Client: The site has a tryptophan on a helix, beside a hydrophobic patch and a strand. The target is a nucleotidyltransferase domain-containing protein from Chloroflexota: MIPTSSGSAVEGVGAVKEEGLRHLTDRERAVLNEFLSKVLEQHGSDVELIRLFGSKVRGDFDEESDIDVLVVVNKDGQLWDDLVALEVDLMLKYNVVISSLIMSKENYEWHRRYRAPLYRSIEREGVDLWMRTPKSSSVSA

The starting design is a 66-residue minibinder: NSPDEEESEEERERYKRIMRDVFKYLRANGVSDKKILRIFRTLLRNGGFSEEEIRELFEEFKKEEQ

Here is the predicted structure of the unmutated complex.
Amino acid sequence: MIPTSSGSAVEGVGAVKEEGLRHLTDRERAVLNEFLSKVLEQHGSDVELIRLFGSKVRGDFDEESDIDVLVVVNKDGQLWDDLVALEVDLMLKYNVVISSLIMSKENYEWHRRYRAPLYRSIEREGVDLWMRTPKSSSVSA
Amino acid sequence: NSPDEEESEEERERYKRIMRDVFKYLRANGVSDKKILRIFRTLLRNGGFSEEEIRELFEEFKKEEQ
């Protein structure tokens, strides 16, 4: 069941399940929420998928572990520059480092198909934070 | 040279310019060397920088500041 967004400025759904975020502190959740809000506000039309992955999902983190986030895009633009500014601001505001991995949709699908080790891990263990839904069509279940 | 090599060199220079500004900002906010390097690893993940290259950039920016 794909939740529908309500009153959103972008076409997509937040798919965050509380269990997937169980290893995050309240502060880390705040960082993640602000990251999501700002990325989607500024670049939502370019973003296809945002997934949490890495040690904060697996539970094998330490005090210096980053929040690892995959950002899959359909068109590269000013995204990296804006993410740099956002990540730095979040680090200073919350004393938490968020680590983004930016990938084109085509490259992500290629790595998935050929089962690259990092991307197999992200696909198997990743927690979807937001994904673009196709425009309303009759193809959904 | 191919367009890909020229684009890669330009992209790395773009990364360097941005990271210099980040370095200055973090230093102005009292961020420790250890934390700055951690942040550099994070931000340069998308540019294919090695650990050695990241440390070299960090030291270069320290010299420029001082």

How do they fit together?

Consultant: Every structure and binding outcome here is a prediction, with no measurement behind it. That tryptophan, target W80, meets the binder's first helix, which runs on past target V88 and L92. The second helix reaches the target's acidic loop at E64 and D66 and its strand around S100.

Client: What does R55E do in the binder's third helix?

Consultant: Predicted affinity falls. Neither residue has a stable target contact, although binder R45 loses its links to target D68 and S99. Added negative charge may suit this acidic site poorly, but no direct contact explains the result. The starting design remains the template, the best so far, on which each variant is built.

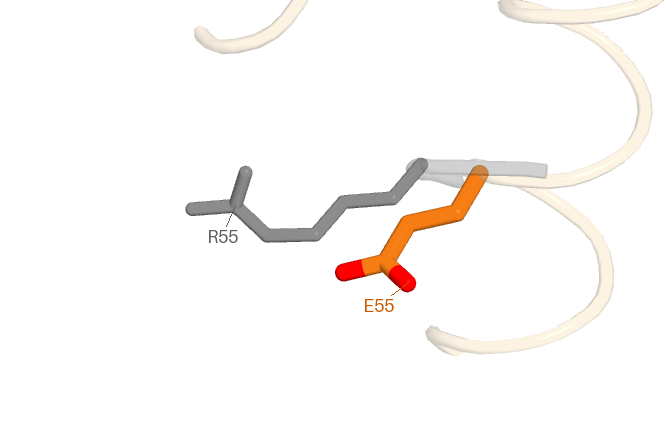
R55E, with no target residue near enough to draw; close-ups show old side chains in gray, new ones in orange and target residues in blue. Dashes in these pictures mark polar contacts in a single prediction; some don't hold up in repeat predictions, and the text doesn't count them.

Client: And N1P, at the binder's tip?

Consultant: The ranking is essentially unchanged. Neither asparagine nor proline engages the target from there, and the template stays.

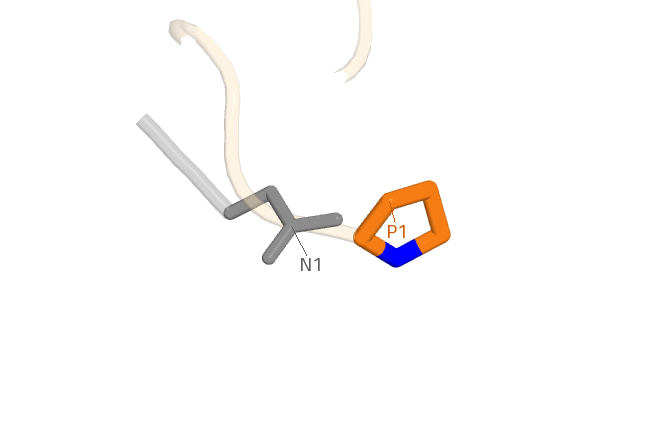
N1P, with the old binder overlaid on the new pose and no target residue within drawing range.

Client: What about R14E with K35R?

Consultant: This variant ranks far lower. Binder R35 keeps the lysine's hydrogen bond to target N95, but E14 loses the salt bridge to target D81. Putting an acid near that aspartate is the likelier cause, though the pair cannot be separated.

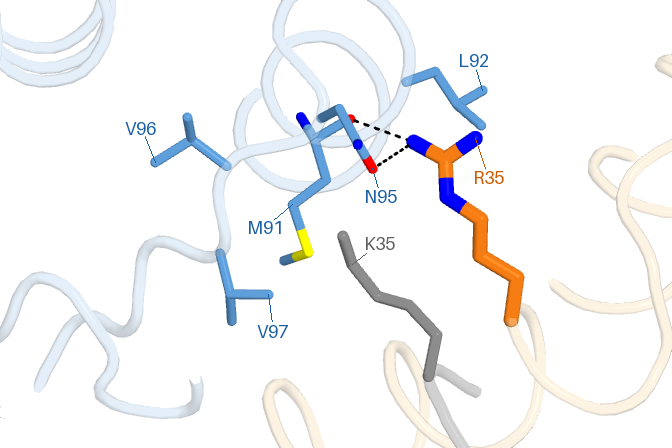
K35R beside target M91, N95 and V97.

Client: How does L43H fare in the second helix?

Consultant: Predicted affinity rises sharply, and this becomes the template. Leucine lies against target V84 and E87, its backbone hydrogen-bonded to W80. Histidine keeps all that, adds packing against W80 and L83, and hydrogen-bonds to E87. A ring with polar nitrogens seems to suit a hydrophobic spot edged by an acid.

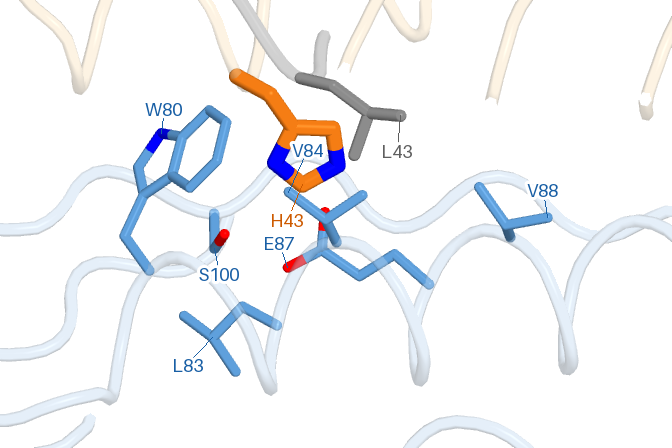
L43H among target W80, L83, V84 and E87.

Client: What happens with S2T and Y15M?

Consultant: The modelled interface improves, so both replacements join H43 in the template. Binder position 2 has no lasting target contact either way, while methionine rests on target W80 as tyrosine does. Its flexible chain may fit the indole better, but the contacts don't show which replacement helps.

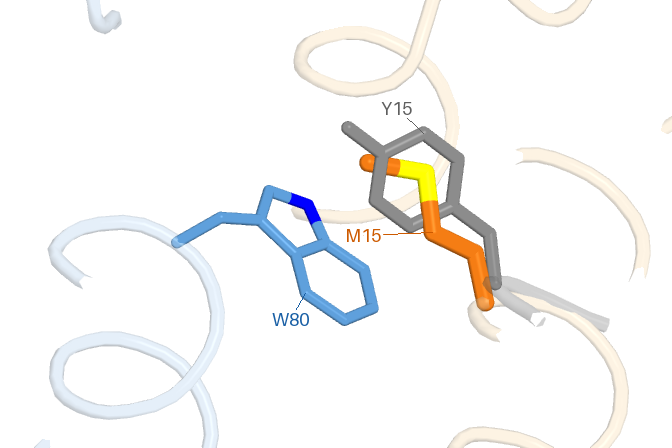
Y15M next to target W80.

Client: And Y25K with K35Q?

Consultant: The variant ranks lower than the template. Binder K25 gains a salt bridge to target D89 and still meets L92, but gives up V88. Binder Q35 only grazes the target, whereas lysine lies along M91 and V97 and bonds to N95. The new charge pair apparently cannot repay those losses.

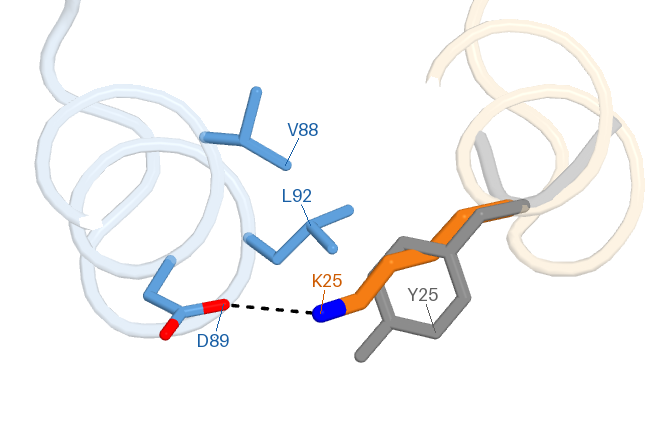
Y25K with target V88, D89 and L92.

Client: What comes of L26E with R45Q?

Consultant: Predicted affinity falls steeply. The binder cannot be placed reliably, so its new contacts are unknown. In the template, L26 touches target L92 and R45 bonds to the backbone of target S100. A charge on the hydrophobic patch, loss of that bond, or both could be responsible.

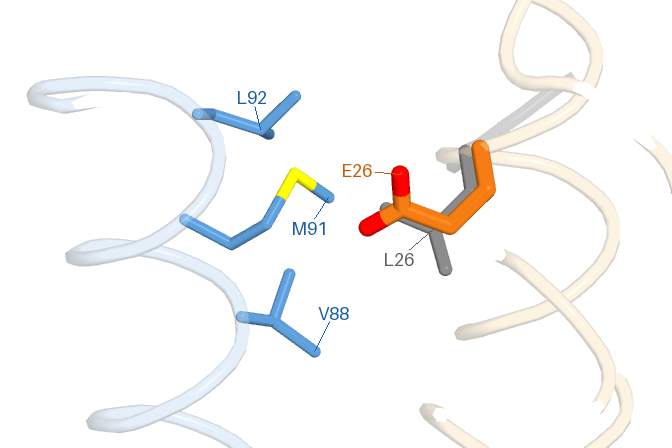
L26E, overlaid on the earlier design's pose, with target V88, M91 and L92.

Client: How about I18W in the first helix?

Consultant: The modelled interface deteriorates. Tryptophan keeps the contact with target W80 and adds V84, yet binder I39 comes off target M91. The larger ring may disturb how the two helices sit together on the target.

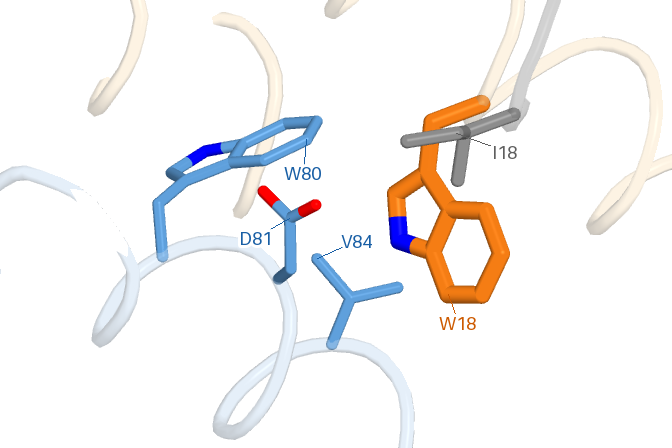
I18W near target W80, D81 and V84.

Client: What do M15K and N29T do together?

Consultant: Predicted affinity holds about level, and neither is carried forward. Binder K15 still lies against target W80, presumably using its hydrocarbon stem much as methionine does. Binder T29 only brushes target L92, suggesting that the asparagine's closer contact contributes little.

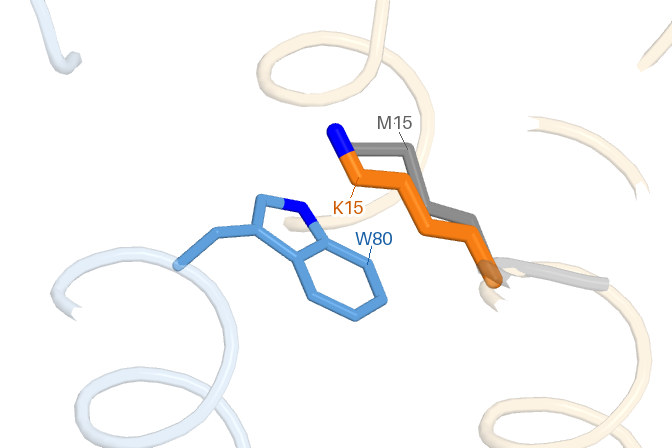
M15K beside target W80.

Client: And R38S, facing the acidic loop?

Consultant: It ranks about the same, leaving the template in place. Serine gives up a salt bridge to target D66, a hydrogen bond to the E64 backbone and most contact with V97. The contacts don't explain this tolerance, though exposed charge pairs often add little because water competes for them.

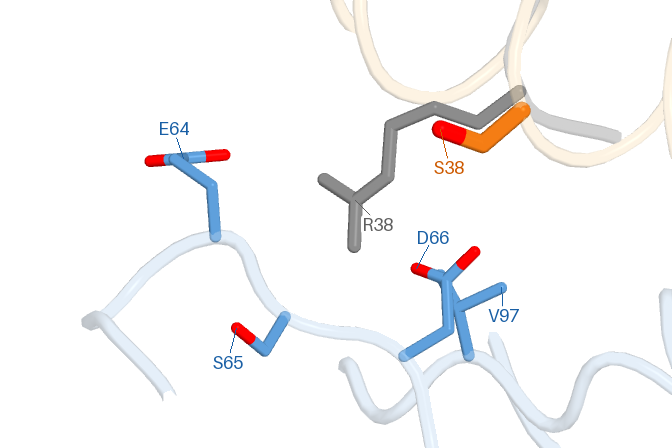
R38S with target E64, D66 and V97.

Client: What does R45Q do alone?

Consultant: Predicted affinity falls a long way. Glutamine loses the bond to the target's S100 backbone, and neighbouring binder N46 lets go of target I102. Arginine may hold this end of the helix against the strand. This replacement could account for the earlier drop alongside L26E, though that doesn't show E26 is harmless.

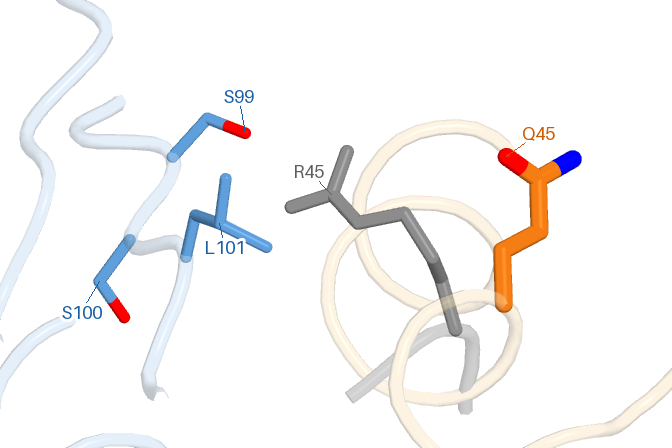
R45Q beside target S99, S100 and L101.

Client: And R45K?

Consultant: That variant ranks lower than the template. Lysine keeps the positive charge but finds no stable partner on the target. Its smaller penalty than glutamine's suggests that charge helps, while the bond to target S100 seems to need arginine's longer reach and guanidinium group.

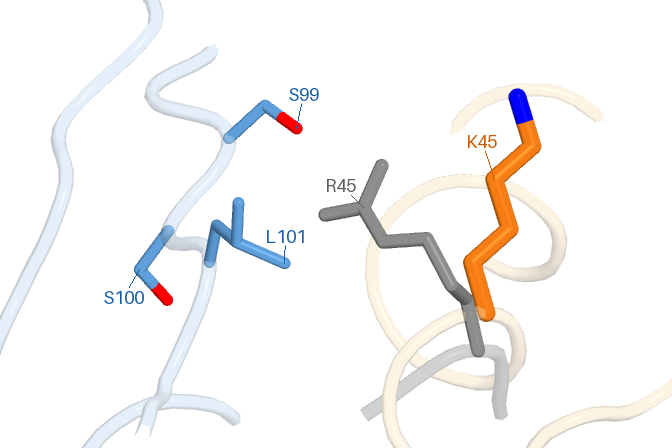
R45K beside target S99, S100 and L101.

Client: How does R14H compare?

Consultant: The modelled interface deteriorates. Histidine touches target D81 and hydrogen-bonds to it, but the salt bridge is gone. Since histidine is mostly neutral, this and the variant containing R14E both point to a preference for positive charge here.

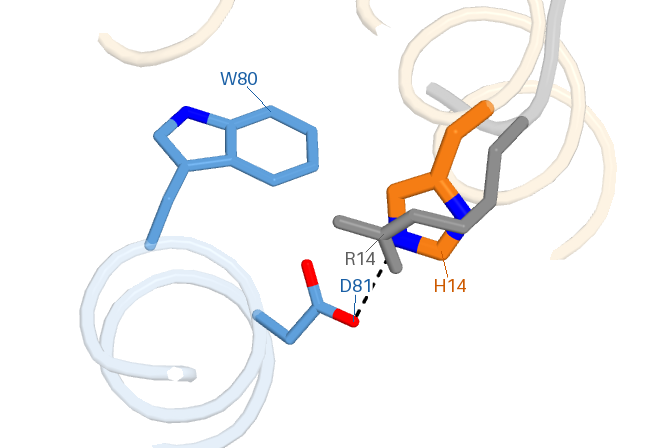
R14H with target W80 and D81.

Client: What about M15I with N46H?

Consultant: It ranks much lower. Binder I15 still meets target W80. Binder H46, however, trades asparagine's hydrogen bonds to the backbone of target S100 and I102 for packing against L101. A small amide probably matches that strand better than a ring, although I15 may share the blame.

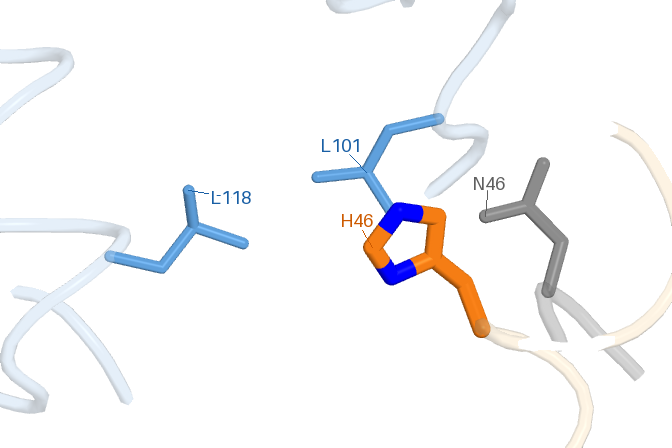
N46H, with the old binder overlaid on the new pose, near target L101 and L118.

Client: And M15F with Y25W?

Consultant: There is a large fall in predicted affinity. Binder F15 still contacts target W80, and binder W25 still covers target V88 and L92, so the contacts offer no clear explanation. The bulkier rings may fit less comfortably, but neither can be singled out.

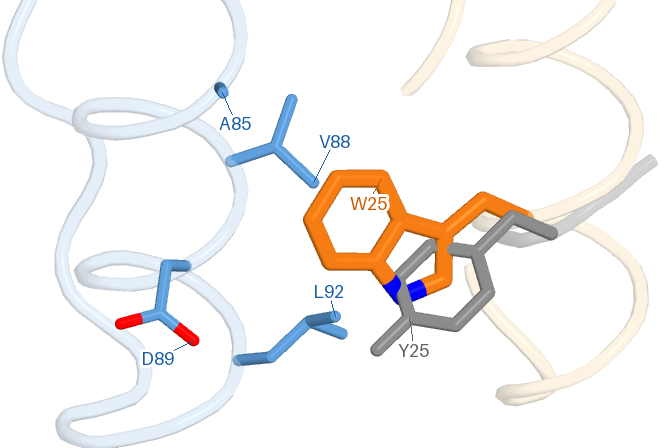
Y25W among target A85, V88, D89 and L92.

Client: What is the effect of R38K?

Consultant: The ranking hardly moves, and the template is kept. Lysine preserves the bond to the target's E64 backbone and forms salt bridges with E64 and D66. With serine also tolerated, arginine appears dispensable here.

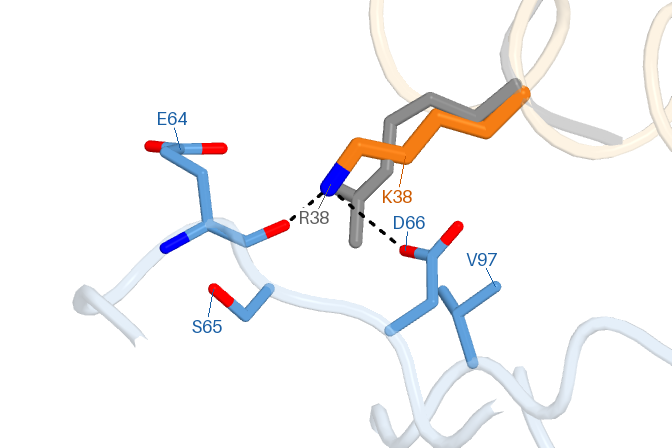
R38K facing target E64, S65 and D66.

Client: How about V31F, in a binder loop, with R38N?

Consultant: The modelled interface deteriorates badly, and the binder shifts position. Its F31 reaches target V97 as well as M91, while its N38 scarcely meets target D66. Binder L26 and K35 lose their contacts with target L92 and M91, respectively. Given the tolerance at position 38, wedging by phenylalanine is plausible, but it is not tested alone.

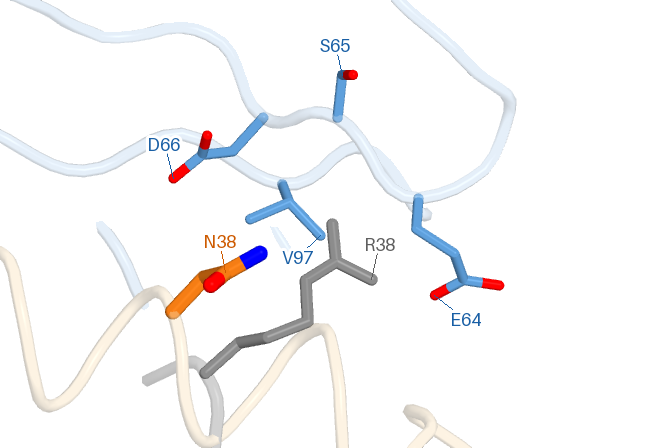
R38N near target E64, D66 and V97.

Client: And M15A with N46D?

Consultant: This variant ranks far lower. Binder A15 still touches target W80, but D46 loses the strand hydrogen bonds and only skims target L101. Aspartate resembles asparagine in shape, yet its side chain cannot donate a hydrogen bond to a backbone carbonyl. That is a likely cause, though the smaller alanine may contribute.

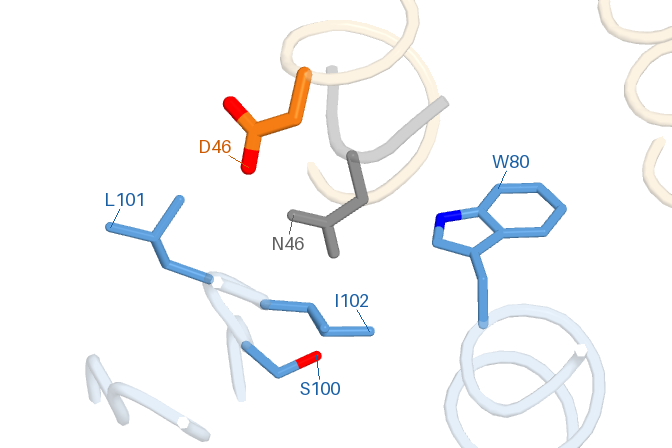
N46D with target W80, S100, L101 and I102.

Client: Which design comes out best overall?

Consultant: The template carrying S2T, Y15M and L43H ranks far higher than the start, with a confidently predicted interface: NTPDEEESEEERERMKRIMRDVFKYLRANGVSDKKILRIFRTHLRNGGFSEEEIRELFEEFKKEEQ

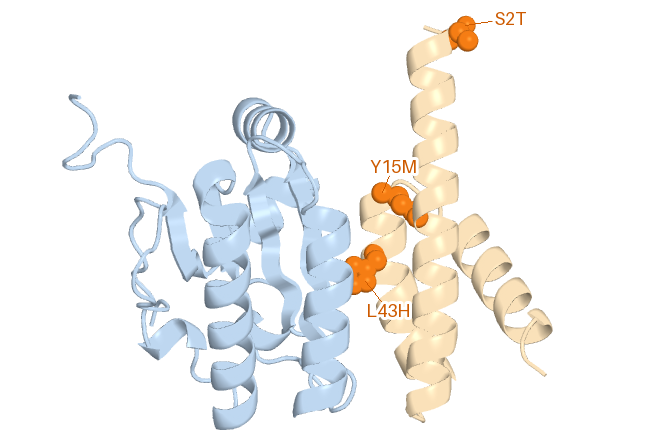
The final complex, with the target pale blue, the binder pale orange and side chains that differ from the start as orange spheres.

Client: So what does this target want from a binder?

Consultant: The predictions favor histidine at binder position 43, nestled against target W80, L83 and V84 while bonding to E87. They favor R45 and probably N46 for hydrogen bonds to the target strand's backbone, and R14 for a salt bridge to target D81. Moderately sized side chains, binder M15 and I18, suit target W80, while binder Y25, L26, V31 and K35 cover the patch around target V88, M91 and L92. Binder position 38 accepts serine or lysine despite arginine's many contacts.

They disfavor removing the positive charge at binder position 14, shortening R45 and reversing the charge at 55. Variants with larger aromatics at 15, 18, 25 or 31 also rank lower, although only I18W shows that in isolation.